# Editing a minibinder against a peroxiredoxin

The target is a peroxiredoxin from Hyphomicrobium.

Target sequence: MTQKLIIILANTDPCDGEAIGAPIVQAMVAATMSFHVEVICTGTSTKLLKSGVADKIRLKSADTRSIHDFIKEAHAAGVRFYYCSQGLDLGGLHKCDLIPECKGVVGAAHLIEAIMSPDSKVLTY

Starting binder sequence: SSFAEEMYKAFEAALKELAKQGDEKKLIKAYKFFKSFLSEYAPDYAEEIDKLFEKLMKELFKKH

Modelled complex:
């Protein structure tokens, strides 16, 4: 039985770096413990995976590191980040628009299969 | 609780679980990763995780 942690980021506030950082840290921890970890960004949170967005989000105003730096660390730990295009931005998305740590663009079928898998535990933010 | 404290608690729980499993190699690997991360993002907790790791390694060693 493959144990999977699926973290869905749907409605994160881009002005609240700690609210974004917390689920990324949780993903990082799970990956370090050798679980299969996916972070699926959907809804308004898809913007986190677009170039230039996470670079501008800090945990604190004085921090030299960004949410993109947290994403890089989680990706290095093995976390798989996905852009979920459930009817949003379908015709306008280019590969160069996404950060390198984004593993791919997925649709509703992937999201539902991930959620409904008996091997999956799901956290939604 | 602060974000740094919540992050440290998550790392602490992970190390304790890996030690309970008796997996010395995974425990050392996780400690190195968490220590590096804490040194950058929550340095007040960097010494705290060292003390935890030392304690867990001693406990693991006693169990053989």
């Amino acid at each position: 039985m493959t144990q999977k942690l699926i973290i869905i980021l749907a409605n994160t506030d881009p002005c609240d770096g700690e609210a974004i950082g917390a689920p990324i840290v949780q993903a990082m921890v799970a990956a370090t413990m050798s679980f299969h970890v996916e972070v699926i960004c959907t809804g308004t949170s898809t913007k986190l995976l677009k170039s230039g967005v996470a670079d501008k989000i800090r945990l604190k105003s004085a921090d030299t590191r960004s949410i993109h730096d947290f994403i890089k660390e989680a990706h290095a730990a093995g976390v798989r980040f996905y852009y979920c295009s459930q009817g949003l931005d379908l015709g306008g998305l280019h590969k160069c628009d996404l950060i390198p740590e984004c593993k791919g663009v997925v649709g509703a079928a992937h999201l539902i299969e991930a959620i409904m898998s008996p091997d999956s535990k799901v956290l939604t933010y | 609780s602060s974000f740094a404290e919540e992050m440290y608690k998550a790392f602490e729980a992970a190390l304790k679980e890996l030690a309970k499993q008796g997996d010395e190699k995974k425990l050392i690997k996780a400690y190195k990763f968490f220590k590096s991360f804490l040194s950058e993002y929550a340095p007040d907790y960097a010494e705290e995780i060292d003390k935890l790791f030392e304690k867990l390694m001693k406990e693991l060693f006693k169990k053989h």

All structures and binding effects described here are computed predictions, not laboratory measurements.

## Design 1: p.Phe11Met, p.Phe33Asn, p.Phe34Ser, p.Tyr41Ser

The binder's Phe11 rests on target Val25 and Val29, Phe33 on target Met28 and Ala77, Phe34 on target Val29 and Thr32, and Tyr41 on target Arg65 and Phe70. What happens when all four rings go?

Prediction: The edits are predicted to diminish binding sharply, and no reliable pose emerges. The mostly small, polar replacements probably cover this nonpolar surface poorly.

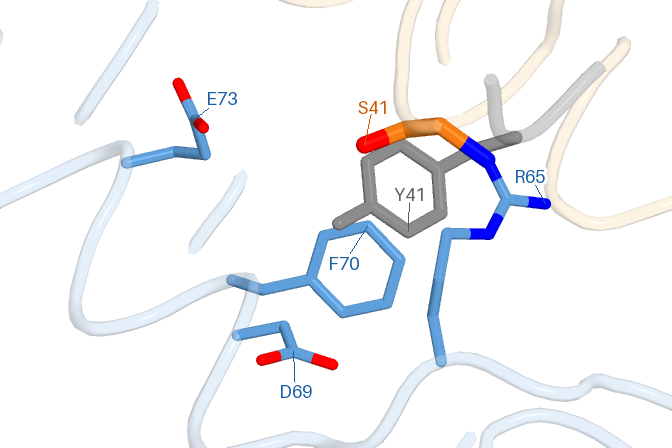
Binder edit p.Tyr41Ser, with the old side chain gray, the new one orange, and target Arg65, Asp69, Phe70 and Glu73 blue. Dashes in these pictures mark polar contacts in a single prediction; the text follows the consensus of the predictions, so the two can differ.

## Design 2: p.Met7Leu, p.Tyr41Ile

Binder Met7 touches target Val25, while Tyr41 lies against target Arg65 and Phe70. How do branched hydrophobic side chains compare?

Prediction: This design badly underperforms the start in silico and cannot be placed with confidence. Hydrophobicity alone seems insufficient at one or both positions.

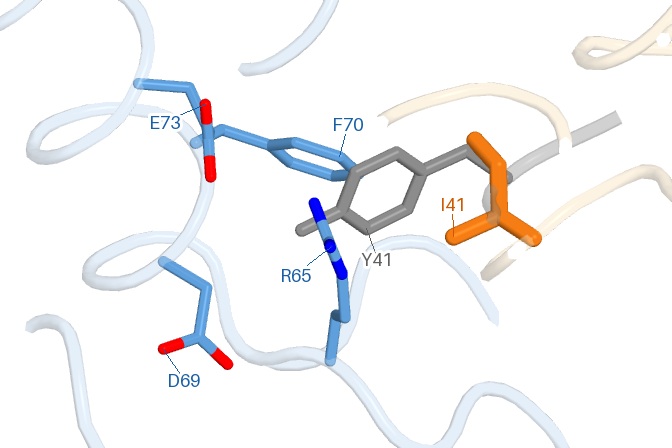
Binder edit p.Tyr41Ile beside target Arg65, Asp69, Phe70 and Glu73.

## Design 3: p.Glu40Lys, p.Tyr41His

Binder Glu40 forms a salt bridge with target Arg65, and Tyr41 leans on target Arg65 and Phe70. What follows from reversing the charge and changing the ring?

Prediction: The pair is predicted to boost binding and becomes the running best. Lys40 now bridges to target Glu73. His41 lies against target Arg65 and Glu73, with a backbone hydrogen bond to the former and another hydrogen bond to the latter. Binder Phe3, Phe11 and Phe33 also gain target Val25, Met28 and Thr32, respectively. Engaging the acidic Glu73 plausibly helps, though neither edit can take sole credit.

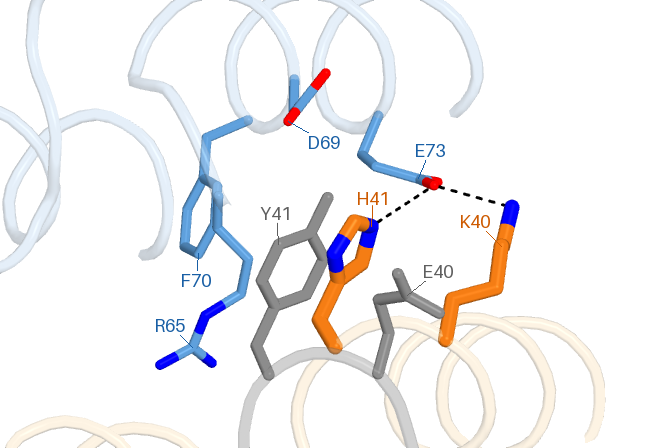
Binder edits p.Glu40Lys and p.Tyr41His with target Arg65, Asp69, Phe70 and Glu73.

## Design 4: p.Lys26His

Binder Lys26 only grazes target Ser34. What does histidine do here?

Prediction: The edit is predicted to be harmful and is dropped. His26 sits against target Ser34 and hydrogen-bonds to it, so the contacts do not explain the loss.

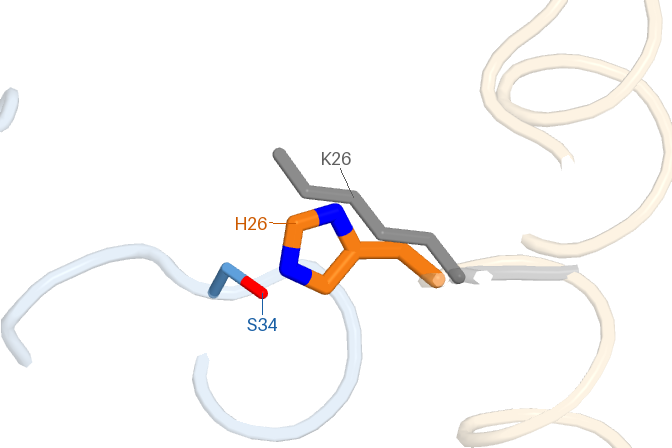
Binder edit p.Lys26His next to target Ser34.

## Design 5: p.Phe3Lys, p.Ala10Asn, p.Leu18Ile, p.Lys40Asn

Binder Phe3 nestles among target Glu18, Gly21, Ala22, Val25, Leu59 and Phe70. Ala10 brushes target Val29, Leu18 brushes target Met33, and Lys40 pairs with target Glu73. How does replacing all four play out?

Prediction: The set is predicted to be very harmful, leaving no dependable pose. A charge in Phe3's largely nonpolar site and the loss of Lys40's salt bridge are both plausible causes.

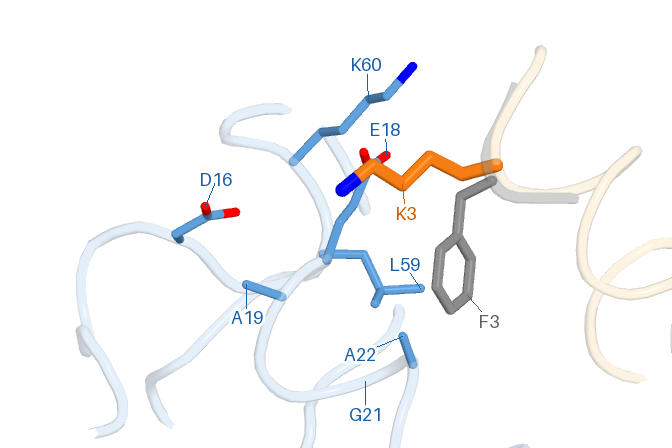
Binder edit p.Phe3Lys, overlaid on the earlier pose, near target Glu18, Gly21, Ala22 and Leu59.

## Design 6: p.Lys26Tyr, p.Ala30Lys

Binder Lys26 and Ala30 make glancing contact with target Ser34 and Thr32, respectively. What does extra bulk bring?

Prediction: In silico, the design underperforms the running best by a wide margin, and its placement is uncertain. There may be too little room for one or both side chains.

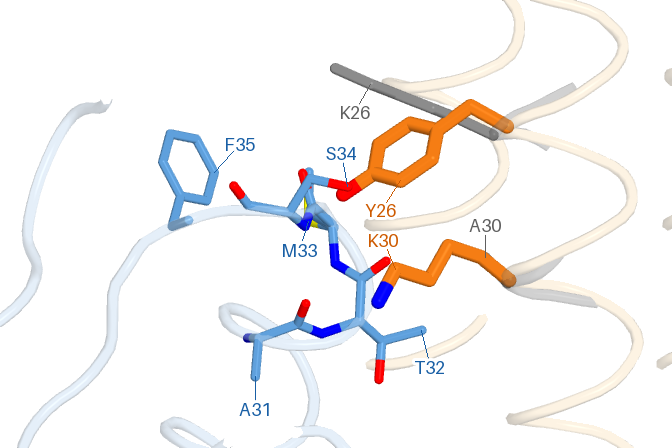
Binder edits p.Lys26Tyr and p.Ala30Lys, overlaid on the earlier pose, near target Thr32, Met33 and Ser34.

## Design 7: p.Ala10Leu

Binder Ala10 just reaches target Val29. What difference does a longer hydrophobic side chain make?

Prediction: The edit is predicted to be helpful and joins the running best. Leu10 settles against target Gln26 and Val29, probably filling space that alanine's single methyl group leaves open.

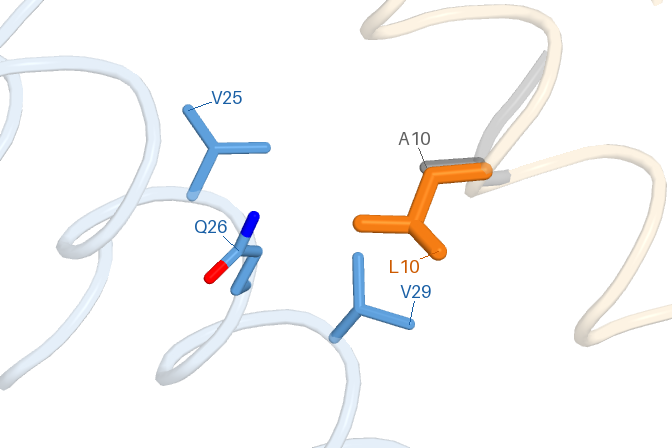
Binder edit p.Ala10Leu facing target Val25, Gln26 and Val29.

## Design 8: p.Leu10Ile, p.Phe34Trp

Binder Leu10 contacts target Gln26 and Val29, and Phe34 covers target Val29 and Thr32. How do their close chemical relatives fare?

Prediction: These edits are predicted to diminish binding greatly. Ile10 keeps only target Val29. Trp34 leaves that valine, touching target Thr32 and Met33 and hydrogen-bonding to the threonine, while binder Phe3 loses target Val25. The new bond apparently cannot offset the disturbed packing.

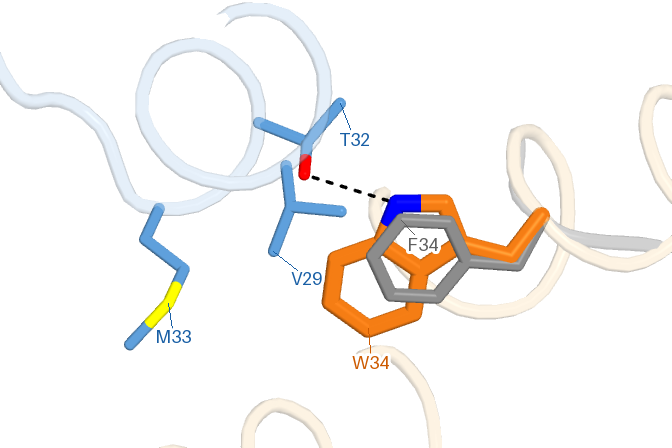
Binder edit p.Phe34Trp with target Val29, Thr32 and Met33.

## Design 9: p.Phe3His, p.Ala14Asn, p.Glu17Gln, p.Lys26Thr

Binder Phe3 fills the site around target Ala22, Leu59 and Phe70. Ala14 and Glu17 rest on target Met33, and Lys26 skims target Met33 and Ser34. What if all become polar and largely uncharged?

Prediction: The combination is predicted to be strongly harmful, with no trustworthy pose. Histidine may be too polar for Phe3's site, although the other edits could contribute.

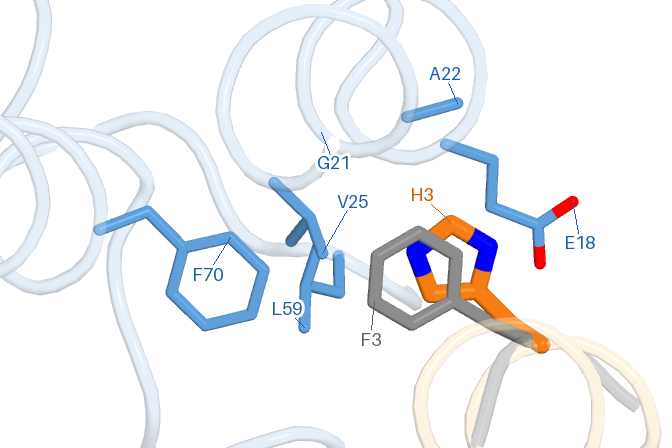
Binder edit p.Phe3His among target Glu18, Gly21, Ala22, Val25, Leu59 and Phe70.

## Design 10: p.Phe33Ala

Binder Phe33 spans target Met28, Thr32, Ala76 and Ala77. What comes of trimming it to alanine?

Prediction: This edit alone is predicted to diminish binding sharply. Ala33 retains only a faint touch on target Thr32, and binder Phe3 loses target Val25. Binder Phe11, Leu18 and Phe34 pick up target Val25, Met33 and Met28, respectively, but these contacts seem a poor substitute for the ring.

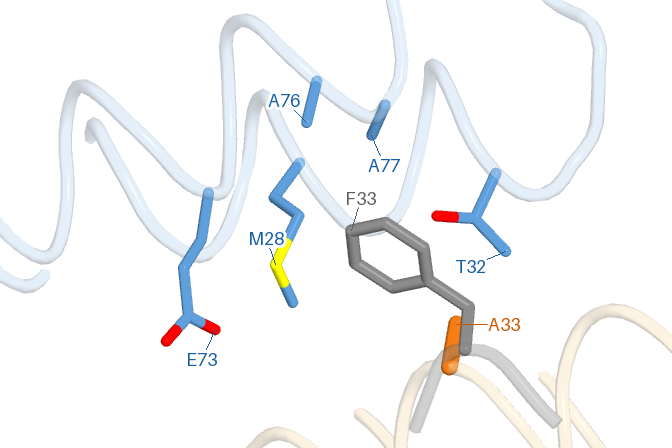
Binder edit p.Phe33Ala with target Met28, Thr32, Glu73, Ala76 and Ala77.

## Design 11: p.Phe3Tyr, p.Lys26Tyr, p.Phe33Met, p.His41Tyr

Binder Phe3 sits by target Ala22 and Leu59, and Lys26 grazes target Met33 and Ser34. Phe33 covers the patch around target Met28, and His41 bonds to target Arg65 and Glu73. How do three tyrosines and a methionine compare?

Prediction: The design underperforms heavily in silico and yields no convincing pose. An added hydroxyl at position 3 or the missing ring at 33 could be responsible, but the effects cannot be separated.

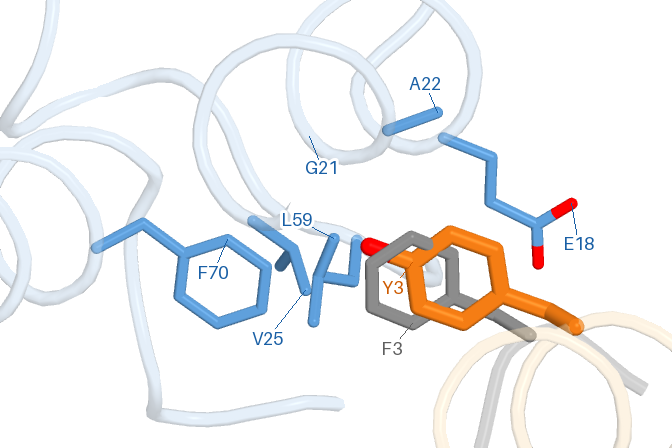
Binder edit p.Phe3Tyr among target Glu18, Gly21, Ala22, Val25, Leu59 and Phe70.

## Design 12: p.Leu10Phe, p.Ala14Glu, p.Ala30Tyr, p.Phe33Leu

Binder Leu10 meets target Gln26 and Val29, Ala14 meets target Met33, and Ala30 brushes target Thr32. Phe33 lies across target Met28, Thr32, Ala76 and Ala77. What if three side chains grow and one shrinks?

Prediction: The changes are predicted to be very harmful, and the pose is unresolved. Crowding where the two alanines sat is one possible reason.

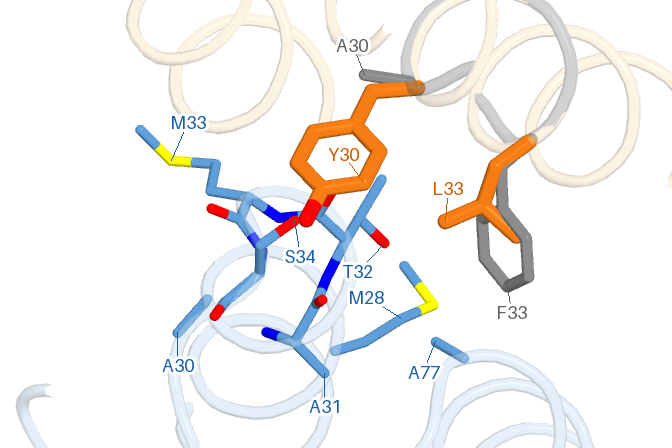
Binder edits p.Phe33Leu and p.Ala30Tyr, overlaid on the earlier pose, near target Met28, Thr32, Met33 and Ala77.

## Design 13: p.Met7Ala, p.Lys32Arg

Binder Met7 presses on target Val25, while Lys32 has no lasting target contact. What results from shortening one and conserving the other's charge?

Prediction: The pair is predicted to diminish binding greatly. Ala7 hardly reaches target Val25, and Arg32 finds no steady partner. Lost methionine packing is the likelier cause, though it is not tested alone.

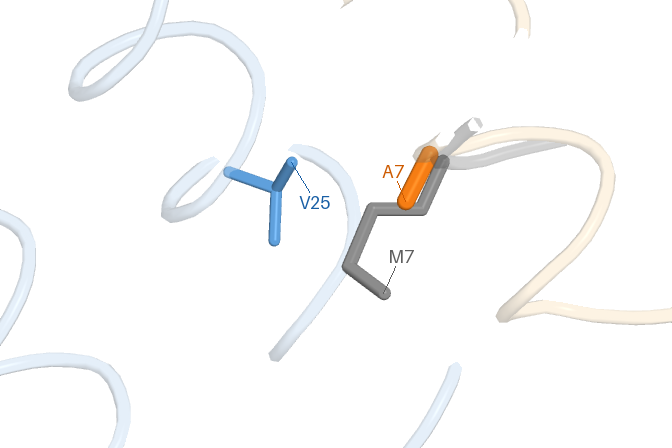
Binder edit p.Met7Ala opposite target Val25.

## Design 14: p.Ala4Asp, p.His41Phe

Binder Ala4 makes no persistent contact, and His41 hydrogen-bonds to target Arg65 and Glu73. What do an acid and a nonpolar ring change?

Prediction: This design outperforms the running best in silico and replaces it. Asp4 forms a salt bridge with target Arg65. Phe41 keeps the backbone hydrogen bond and lies against target Arg65, Asp69 and Glu73, but gives up the bond to the glutamate. The charge pair, the broader packing or both may explain the gain.

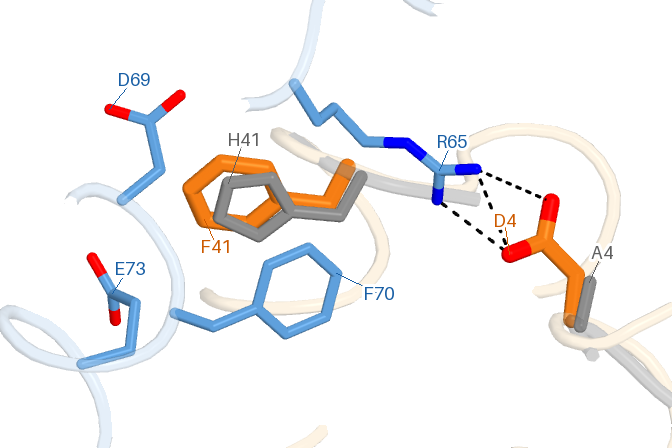
Binder edits p.Ala4Asp and p.His41Phe with target Arg65, Asp69, Phe70 and Glu73.

## Design 15: p.Phe11Ile, p.Ala13Gly, p.Glu17Thr, p.Phe41His

Binder Phe11 touches target Met28 and Val29, Ala13 has no steady partner, and Glu17 rests on target Met33. Phe41 lies along target Arg65, Asp69 and Glu73. How do four smaller residues fare?

Prediction: Together they are predicted to boost binding, and all pass into the running best. Ile11 only grazes target Val29, Gly13 stays out of steady contact, and Thr17 keeps target Met33. His41 loses target Asp69 but regains its hydrogen bond to target Glu73. That bond may help, yet design 14 improves while losing it, so the contacts leave this gain largely unexplained.

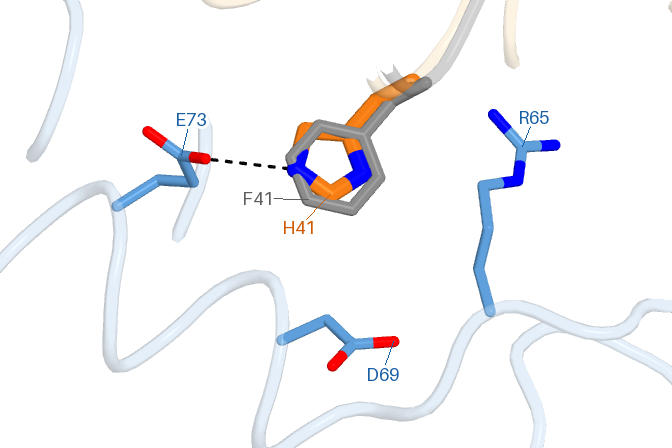
Binder edit p.Phe41His beside target Arg65, Asp69 and Glu73.

## Design 16: p.Leu18Lys, p.Phe34Asp

Binder Leu18 skims target Met33, and Phe34 covers target Val29 and Thr32. What happens when both become charged?

Prediction: The edits are predicted to be harmful. Lys18 hydrogen-bonds to target Ser34, but Asp34 scarcely reaches target Thr32, and binder Phe3 loses target Phe70. A short acid probably suits the valine's nonpolar surroundings poorly.

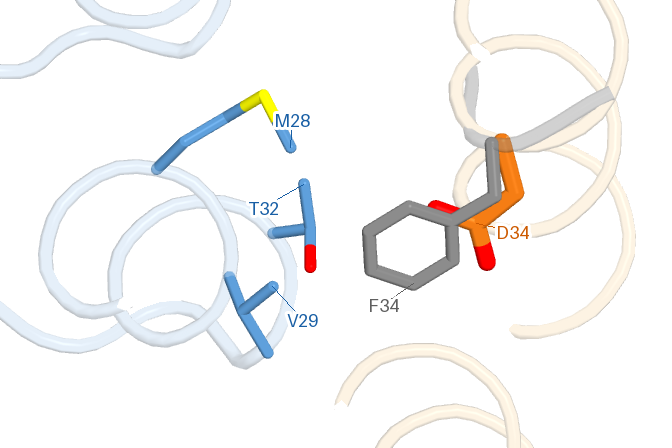
Binder edit p.Phe34Asp with target Met28, Val29 and Thr32.

## Design 17: p.Asp4Glu, p.Leu10Phe, p.Phe33Trp, p.Phe37Tyr

Binder Asp4 pairs with target Arg65, and Leu10 meets target Gln26 and Val29. Phe33 spans target Met28, Thr32, Ala76 and Ala77, while Phe37 touches target Met28, Phe70 and Glu73. What does enlarging each do?

Prediction: The design underperforms the running best in silico. Glu4 bridges to target Lys60 and Arg65 but nears the like charge of target Asp63. Phe10 keeps leucine's partners. Trp33 loses target Met28, which binder Phe34 picks up, Tyr37 loses target Phe70, and His41 loses its bond to target Glu73. Repulsion and shifted packing may outweigh the extra bridge.

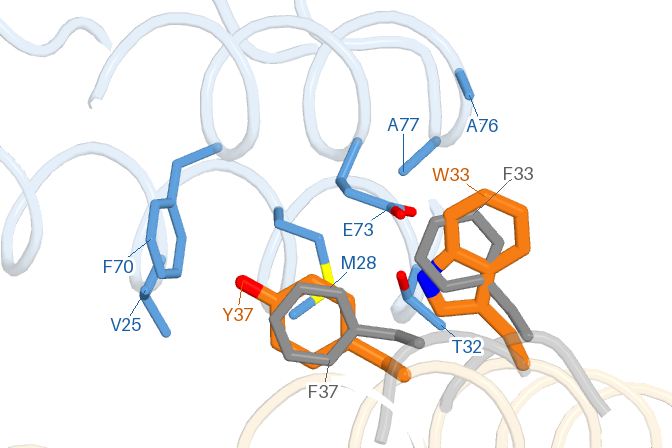
Binder edits p.Phe33Trp and p.Phe37Tyr near target Met28, Thr32, Phe70, Glu73, Ala76 and Ala77.

## Design 18: p.Lys63Met

Binder Lys63, on the third helix, has no sustained contact with the target. What does removing its charge do?

Prediction: The edit is predicted to be harmless but brings no clear gain, so the running best stands. Met63 likewise finds no steady partner, which probably explains the lack of change.

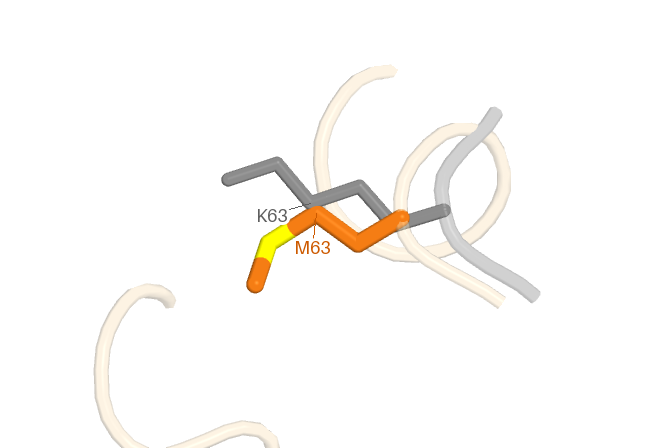
Binder edit p.Lys63Met, with no target residue near enough to draw.

## What this target wants from a binder

Design 15 is the overall best, and it far outperforms the start in silico, with a confidently modelled interface. It carries p.Ala4Asp, p.Ala10Leu, p.Phe11Ile, p.Ala13Gly, p.Glu17Thr, p.Glu40Lys and p.Tyr41His.

Final binder sequence: SSFDEEMYKLIEGALKTLAKQGDEKKLIKAYKFFKSFLSKHAPDYAEEIDKLFEKLMKELFKKH

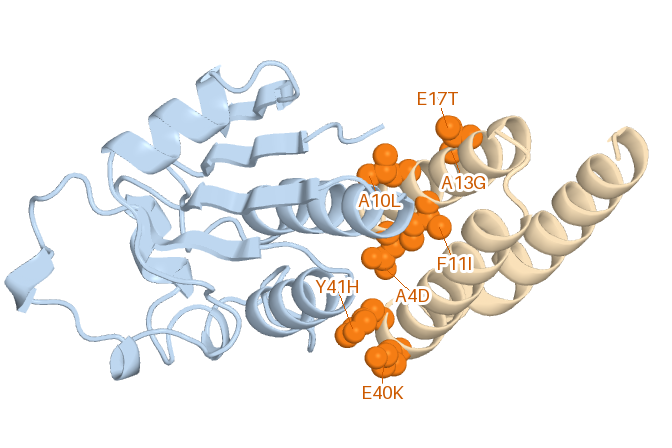
The final complex, with the target pale blue, the binder pale orange, and side chains that differ from the start as orange spheres.

The predictions favor a closely fitted hydrophobic face across the binder's first two helices. On the first, Phe3 fills the site around target Ala22, Leu59 and Phe70, Met7 covers target Val25, and Leu10 meets target Gln26 and Val29, while the small Ala14 and Thr17 rest on target Met33. On the second, Phe33, Phe34 and Phe37 cover the surface around target Met28, Val29, Thr32 and Phe70. Single edits support Leu10 and Phe33 directly, whereas the case for the others rests on combined edits.

Beside this face, the favored designs complement the target's charges, with Asp4 opposite target Arg65, Lys40 opposite target Glu73, and a histidine or phenylalanine ring at binder position 41 touching both.

The predictions argue against shrinking the hydrophobic anchors, making them polar or enlarging their rings, and, more tentatively, against bulk at binder positions 14 and 30. They also give no support to chasing hydrogen bonds to target Thr32 or Ser34, since every design that adds one underperforms in silico.